A lysine stands beside a leucine-rich patch of helices on the target, a bacterial protein containing an HTH iclR-type domain. Its partner here is a helical minibinder of 76 residues. All structures and changes in binding that follow are computed, and none has been measured.

Target sequence: MSLRSERRTKRRGRGQRAEGAPAATDILKVLKALKEALDHALTLTALARKVSLKVGPCQDICQQLSEEGLLEIEPDPETGNDLIKLSAKGMGLS

Starting binder: SNRRLRRIVIRYIMVYSKRNQAKLQGKEEEVEEEMQEVEEEIEELKEENQEEVEETQKVLKEYFDDIDKEFEAALN

Here is the predicted structure of the unmutated complex.
């Protein structure tokens, strides 16, 4: 009887990719999900679930895109679950 | 390299959107040099990680094919 399969399931630091860092294509998944959403908006947790990311990496993507003006982050002080809205620039329409 | 690719994708999106805006003003040529610079940078990254970069290029093309259809429809 062997426990080697359980030891092989430790997933921390699996490759040269930074742990929890999103892939470049995840940026496009985030933008597409927002473009398809009602009113082009999703809460952070709903967005992360839709694009199959943990909340942290998803938030990092949203912050990067917000800094470039491609989306807007509306804080929700009651829940901390911010509302993410696609901007006109993020839709490619200025 | 993963962070660099993400930054380049964001820049590609920004320049592409700038080119669409320039088309409305008849200034498309002013943006084409920036687009070529970004495309060259993407080709440089292929030497380091061809599989990931090619997948990214495919997804970018699909993303902008949809946007291009909406952009042309809005012009009519």
């Amino acid at each position: 009887m062997s426990l080697r399969s359980e030891r092989r399931t430790k997933r921390r630091g699996r490759g040269q990719r930074a742990e929890g860092a999103p892939a470049a294509t995840d940026i496009l998944k985030v933008l597409k999900a927002l473009k398809e959403a009602l009113d082009h908006a999703l809460t952070l947790t709903a967005l992360a679930r839709k694009v199959s990311l943990k909340v942290g990496p998803c938030q990092d993507i949203c912050q990067q895109l917000s800094e470039e003006g491609l989306l807007e982050i509306e804080p929700d002080p009651e829940t901390g679950n911010d509302l993410i809205k696609l901007s006109a620039k993020g839709m490619g329409l200025s | 390299s993963n962070r660099r690719l993400r930054r380049i994708v964001i820049r590609y999106i920004m320049v592409y959107s700038k080119r669409n805006q320039a088309k409305l003003q008849g200034k498309e040529e002013e943006v084409e040099e920036e687009m070529q610079e970004v495309e060259e940078e993407i080709e440089e990254l292929k030497e380091e990680n061809q599989e990931e970069v090619e997948e990214t290029q495919k997804v970018l093309k699909e993303y902008f094919d949809d946007i291009d259809k909406e952009f042309e429809a809005a012009l009519n």

The binder lays its first and third helices across the site, which includes the target's L28 and K35 and the loops around its P22 and G92. Each design adds mutations to the parent sequence, the best binder found up to that point.

The first design is N2Y+I10Q. In helix 1, N2 hydrogen-bonds to the backbone of target P22, while I10 rests against target I27, Q64, L65 and E68. With N2Y+I10Q, the binder is predicted to hold the target far less firmly. Y2 only grazes P22, and Q10 retains I27 and L65. A lost hydrogen bond and a polar amide among hydrophobic side chains may both contribute.

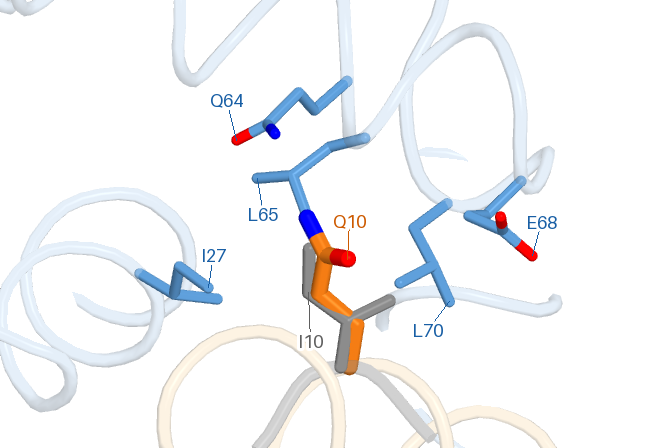
I10Q beside target I27, Q64, L65, E68 and L70, with the old side chain gray, the new one orange and target residues blue. Here and below, any dashes link polar atoms that lie close in one sampled model; a bond that most other predictions lack is treated as absent in the text.

In L5M+Q21M+Y63M, L5 starts against target A24, and Q21 hydrogen-bonds to target S94. Y63, in helix 3, covers target L28 and L31 and hydrogen-bonds to the backbone of G90. This variant's predicted engagement with the target fades. The binder shifts, M5 stays on A24, M21 has no lasting partner, and M63 keeps only L28. Methionine replaces neither the amide nor the hydroxyl, which may explain the decline.

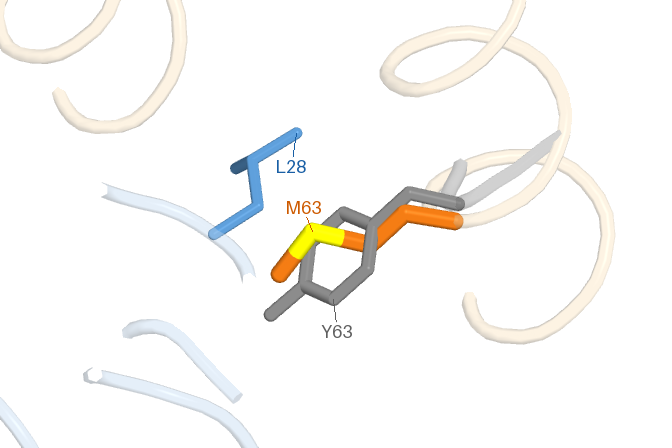
Y63M near target L28, with the old binder laid onto the new pose.

S17A removes the hydroxyl from a helix 1 serine that brushes target K89 and G92. The mutation seems binding-neutral in the model. A17 lightly touches target G92 and S94, so the hydroxyl probably contributes little.

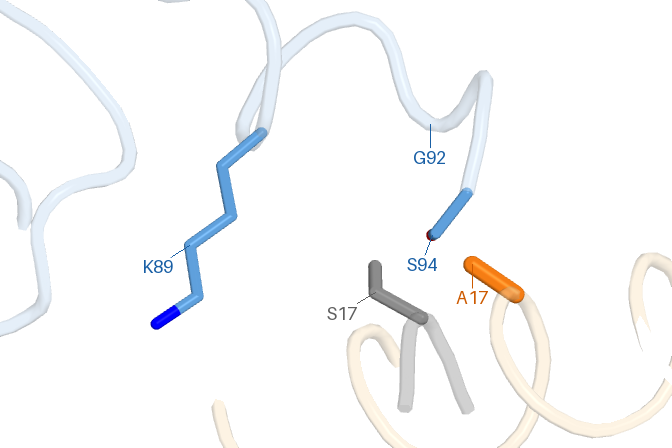
S17A with target K89, G92 and S94.

N2T+L5M+V9M alters the helix 1 residues that meet target P22, A24 and L28, respectively. With these mutations, the modelled binder holds the target less firmly. T2 lacks the hydrogen bond to P22, M5 remains on A24, and M9 meets A24 instead of L28. Either lost contact could be responsible.

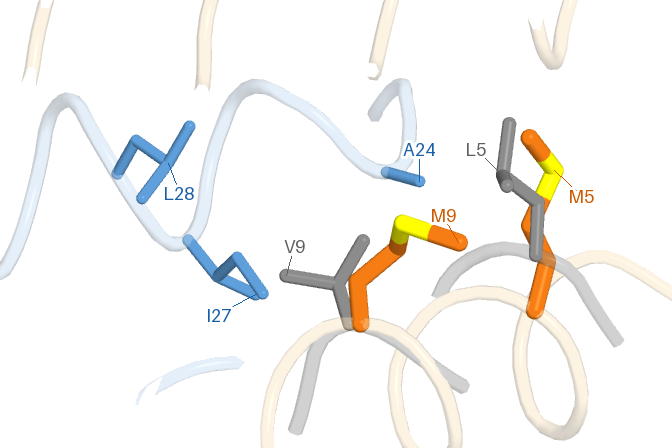
V9M and L5M with target A24, I27 and L28.

R6F+L60Y+E70W introduces aromatic residues. In the parent sequence, R6 hydrogen-bonds to the backbone of target P22 and lies along A23, A24 and I27. Binder L60 touches target L28, and binder E70 forms a salt bridge with target K35. Predicted engagement falls sharply, and no reliable binding arrangement emerges. Added bulk and lost charges are plausible causes, but cannot be separated.

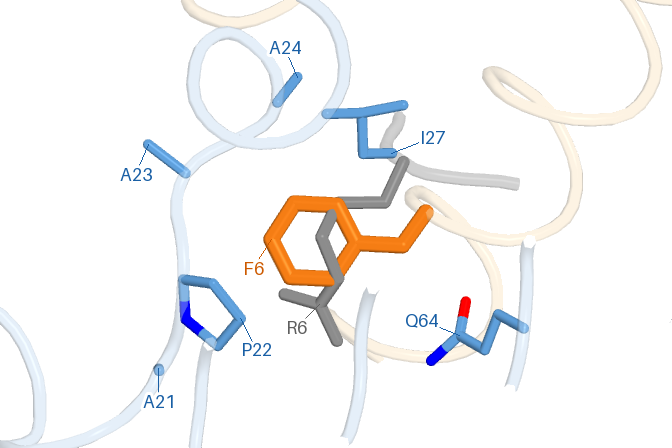
R6F with target A21, P22, A23, A24, I27 and Q64.

I13R+I67Y replaces I13, which sits against target L28 and L70, and I67, which skims target K35 and M91. Predicted binding is about the same. The binder repositions, with R13 lying against target L28 and L93 and hydrogen-bonding to the L93 backbone, while Y67 grazes L93. These contacts may offset losses elsewhere, including the hydrogen bond from binder R6 to target P22.

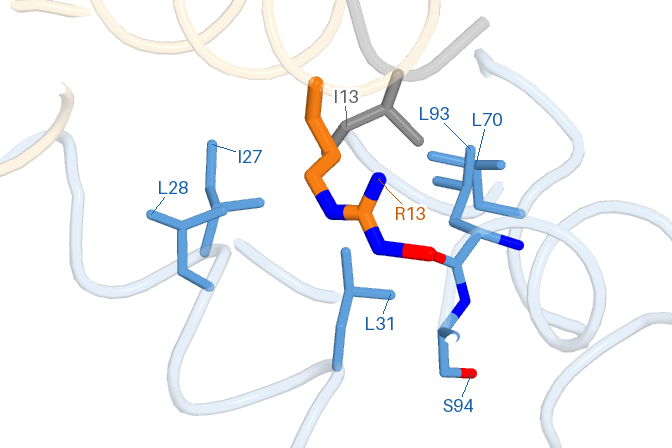
I13R with target I27, L28, L31, L70, L93 and S94.

E37K reverses a charge in helix 2, at a position with no persistent target contact. With E37K, the binder is predicted to hold the target more firmly, and this becomes the parent sequence. K37 also stays clear of the target. Elsewhere, binder R6 gains a hydrogen bond to target Q64, and binder I13 trades target L70 for L93. The effect appears indirect, and the contacts do not establish its cause.

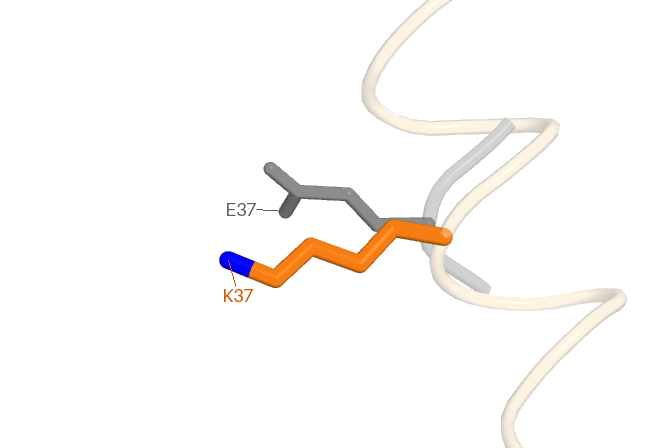
E37K, with no target residue close enough to be drawn.

S17A is now tested in the new parent sequence, where S17 rests on target L93. The variant's predicted engagement remains steady, so the parent is kept. A17 only brushes target G92 and L93, again suggesting that the serine is dispensable.

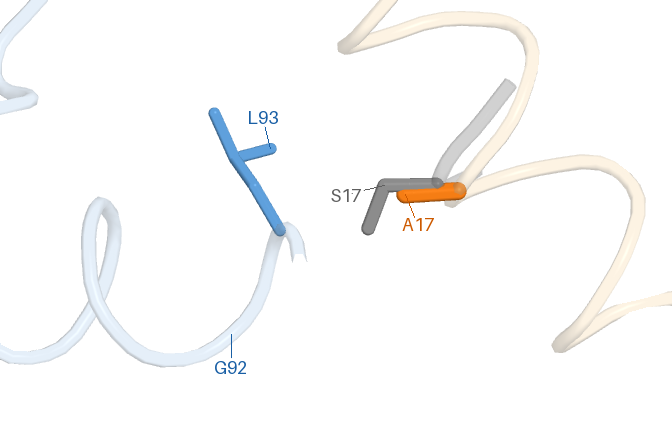
S17A with target G92 and L93.

Y12A+S17A+V59L combines that mutation with changes at Y12, which has no regular target partner, and V59, which contacts target T25 and L28 from helix 3. The combination seems to help binding in the model and is carried forward. The binder settles differently, with A17 against target G92 and S94 and binder N20 hydrogen-bonded to the G92 backbone. A12 remains out of contact, and L59 keeps T25 and L28. Leucine may fill this space better, but no design isolates its contribution.

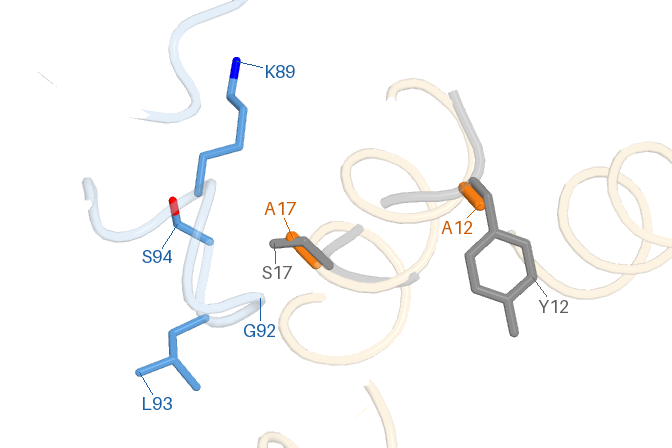
S17A and Y12A with target K89, G92, L93 and S94, with the old binder laid onto the new pose.

T56Y enlarges a helix 3 residue that now lightly touches target A24, T25 and L28. With T56Y, the predicted hold is far weaker. The model cannot place the binder with confidence, perhaps because the ring has no room so near the target helix.

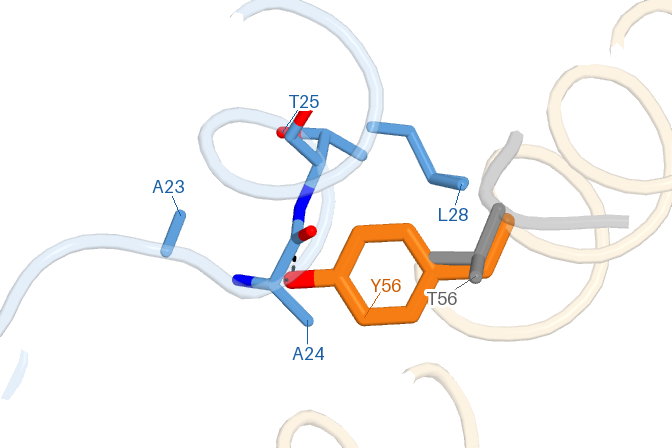
T56Y with target A23, A24, T25 and L28.

L59G removes the binder side chain lying against target T25 and L28. The variant's predicted engagement fades. G59 scarcely reaches L28. Glycine gives up hydrophobic contact and tends to destabilize helices, and either effect could account for the result.

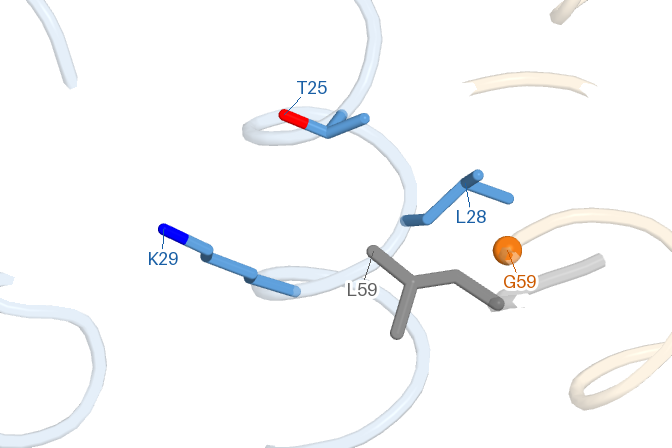
L59G with target T25, L28 and K29.

E70R reverses the charge of the binder glutamate paired with target K35. It seems to hurt binding in the model. The salt bridge disappears, and R70 makes only glancing contact with target K35 and H40. The likely reason is that an attraction to the lysine has become a repulsion.

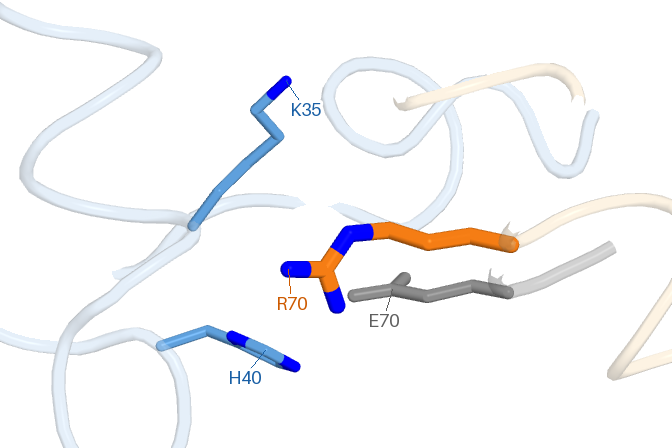
E70R with target K35 and H40.

I8L+E70D shortens that same glutamate and changes I8, a helix 1 residue without sustained target contact. With this pair, the binder is predicted to hold the target more firmly, giving a new parent sequence. D70 preserves the salt bridge to target K35, and L8 remains out of contact. The shorter acid might pair more favorably, or leucine might stabilize its helix, but the contacts do not explain the gain.

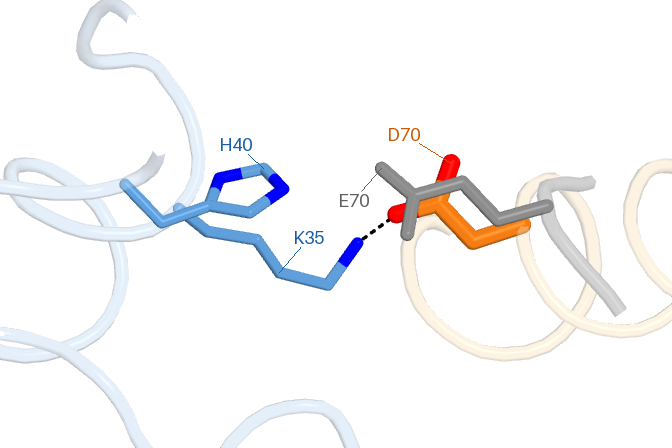
E70D with target K35 and H40.

D66E+D70N changes two helix 3 residues that meet target K35, D66 through side-chain contact and a backbone hydrogen bond, and D70 through the salt bridge. Predicted engagement declines. E66 still touches K35 but loses the hydrogen bond, and N70 bonds to the backbone of target M91 instead. Losing the charge pair is a likely cause, consistent with E70R, although D66E may share responsibility.

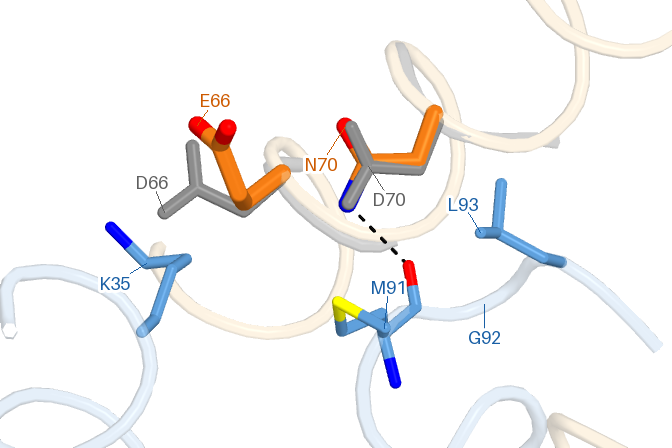
D70N and D66E with target K35, M91, G92 and L93, with the old binder laid onto the new pose.

R6M+Q21V+D66Y replaces R6, which hydrogen-bonds to target P22 and lies along P22, A23, A24 and I27. It also replaces Q21, which skims target L93 and S94, and D66, beside target K35. The combination seems to hurt binding in the model. M6 keeps the packing without the hydrogen bond, V21 remains peripheral, and Y66 touches target K35 and E36 but loses the backbone bond. Binder N20 also releases target G92. These polar losses may together explain the decline.

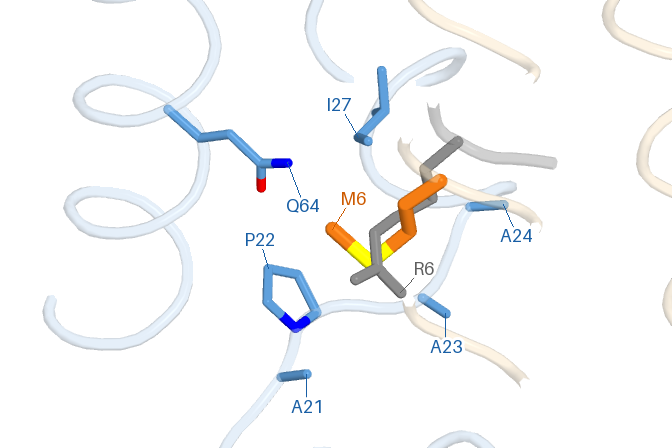
R6M with target A21, P22, A23, A24, I27 and Q64.

R6I+D70E again replaces the arginine bonded to target P22, and lengthens the acid paired with target K35. With R6I+D70E, the binder is predicted to hold the target about as firmly, and the parent sequence is retained. I6 covers target P22, A23, A24 and I27, and E70 keeps the salt bridge. Unless the mutations offset each other, neither the arginine's hydrogen bond nor the acid's length is critical.

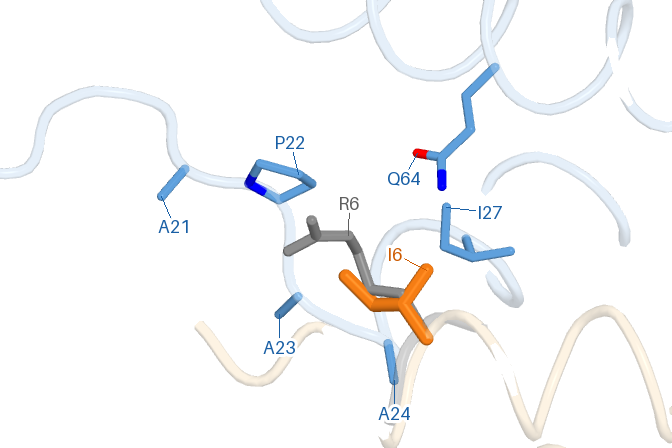
R6I with target A21, P22, A23, A24, I27 and Q64.

The best design is therefore I8L+Y12A+S17A+E37K+V59L+E70D. Its interface is modelled with confidence, and its predicted binding is far better than that of the starting binder.

Final binder: SNRRLRRLVIRAIMVYAKRNQAKLQGKEEEVEEEMQKVEEEIEELKEENQEEVEETQKLLKEYFDDIDKDFEAALN

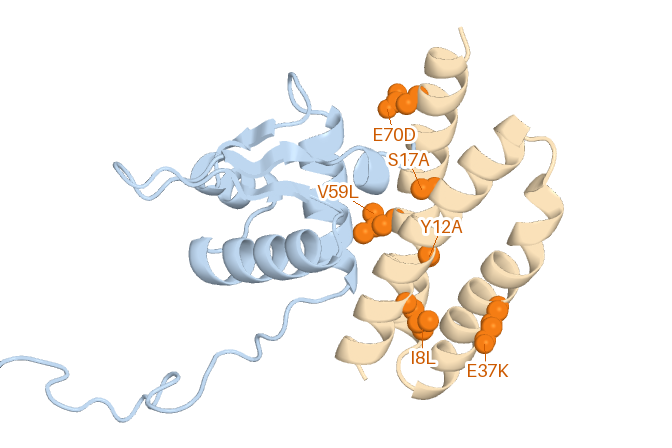
The final complex, with the target pale blue, the binder pale orange and side chains that differ from the start as orange spheres.

For this target, the predictions favor hydrophobic coverage with polar contacts at its edges. Binder V9, L59 and L60 surround target L28, while L5 meets A24 and I10 meets Q64, L65 and E68. Binder Y63 spans target L31, K32 and K35 and hydrogen-bonds to G90, and binder I67 and F71 cover the loop end from target M91 to L93. Position 6 appears to need a side chain that lies along target P22 to I27, as arginine and isoleucine both do. Position 17 accepts serine or alanine, with binder N20 nearby bonding to target G92.

The predictions also favor an acid at position 70, either aspartate or glutamate, opposite target K35, with binder D66 alongside. The clearest choices to avoid are tyrosine at 56, glycine at 59 and arginine at 70. Glutamine at 10, methionine at 63 and replacements for D66 are suspect, though they were tested only in combinations. Positions away from the interface also deserve attention, since lysine at 37 improves predicted binding without touching the target.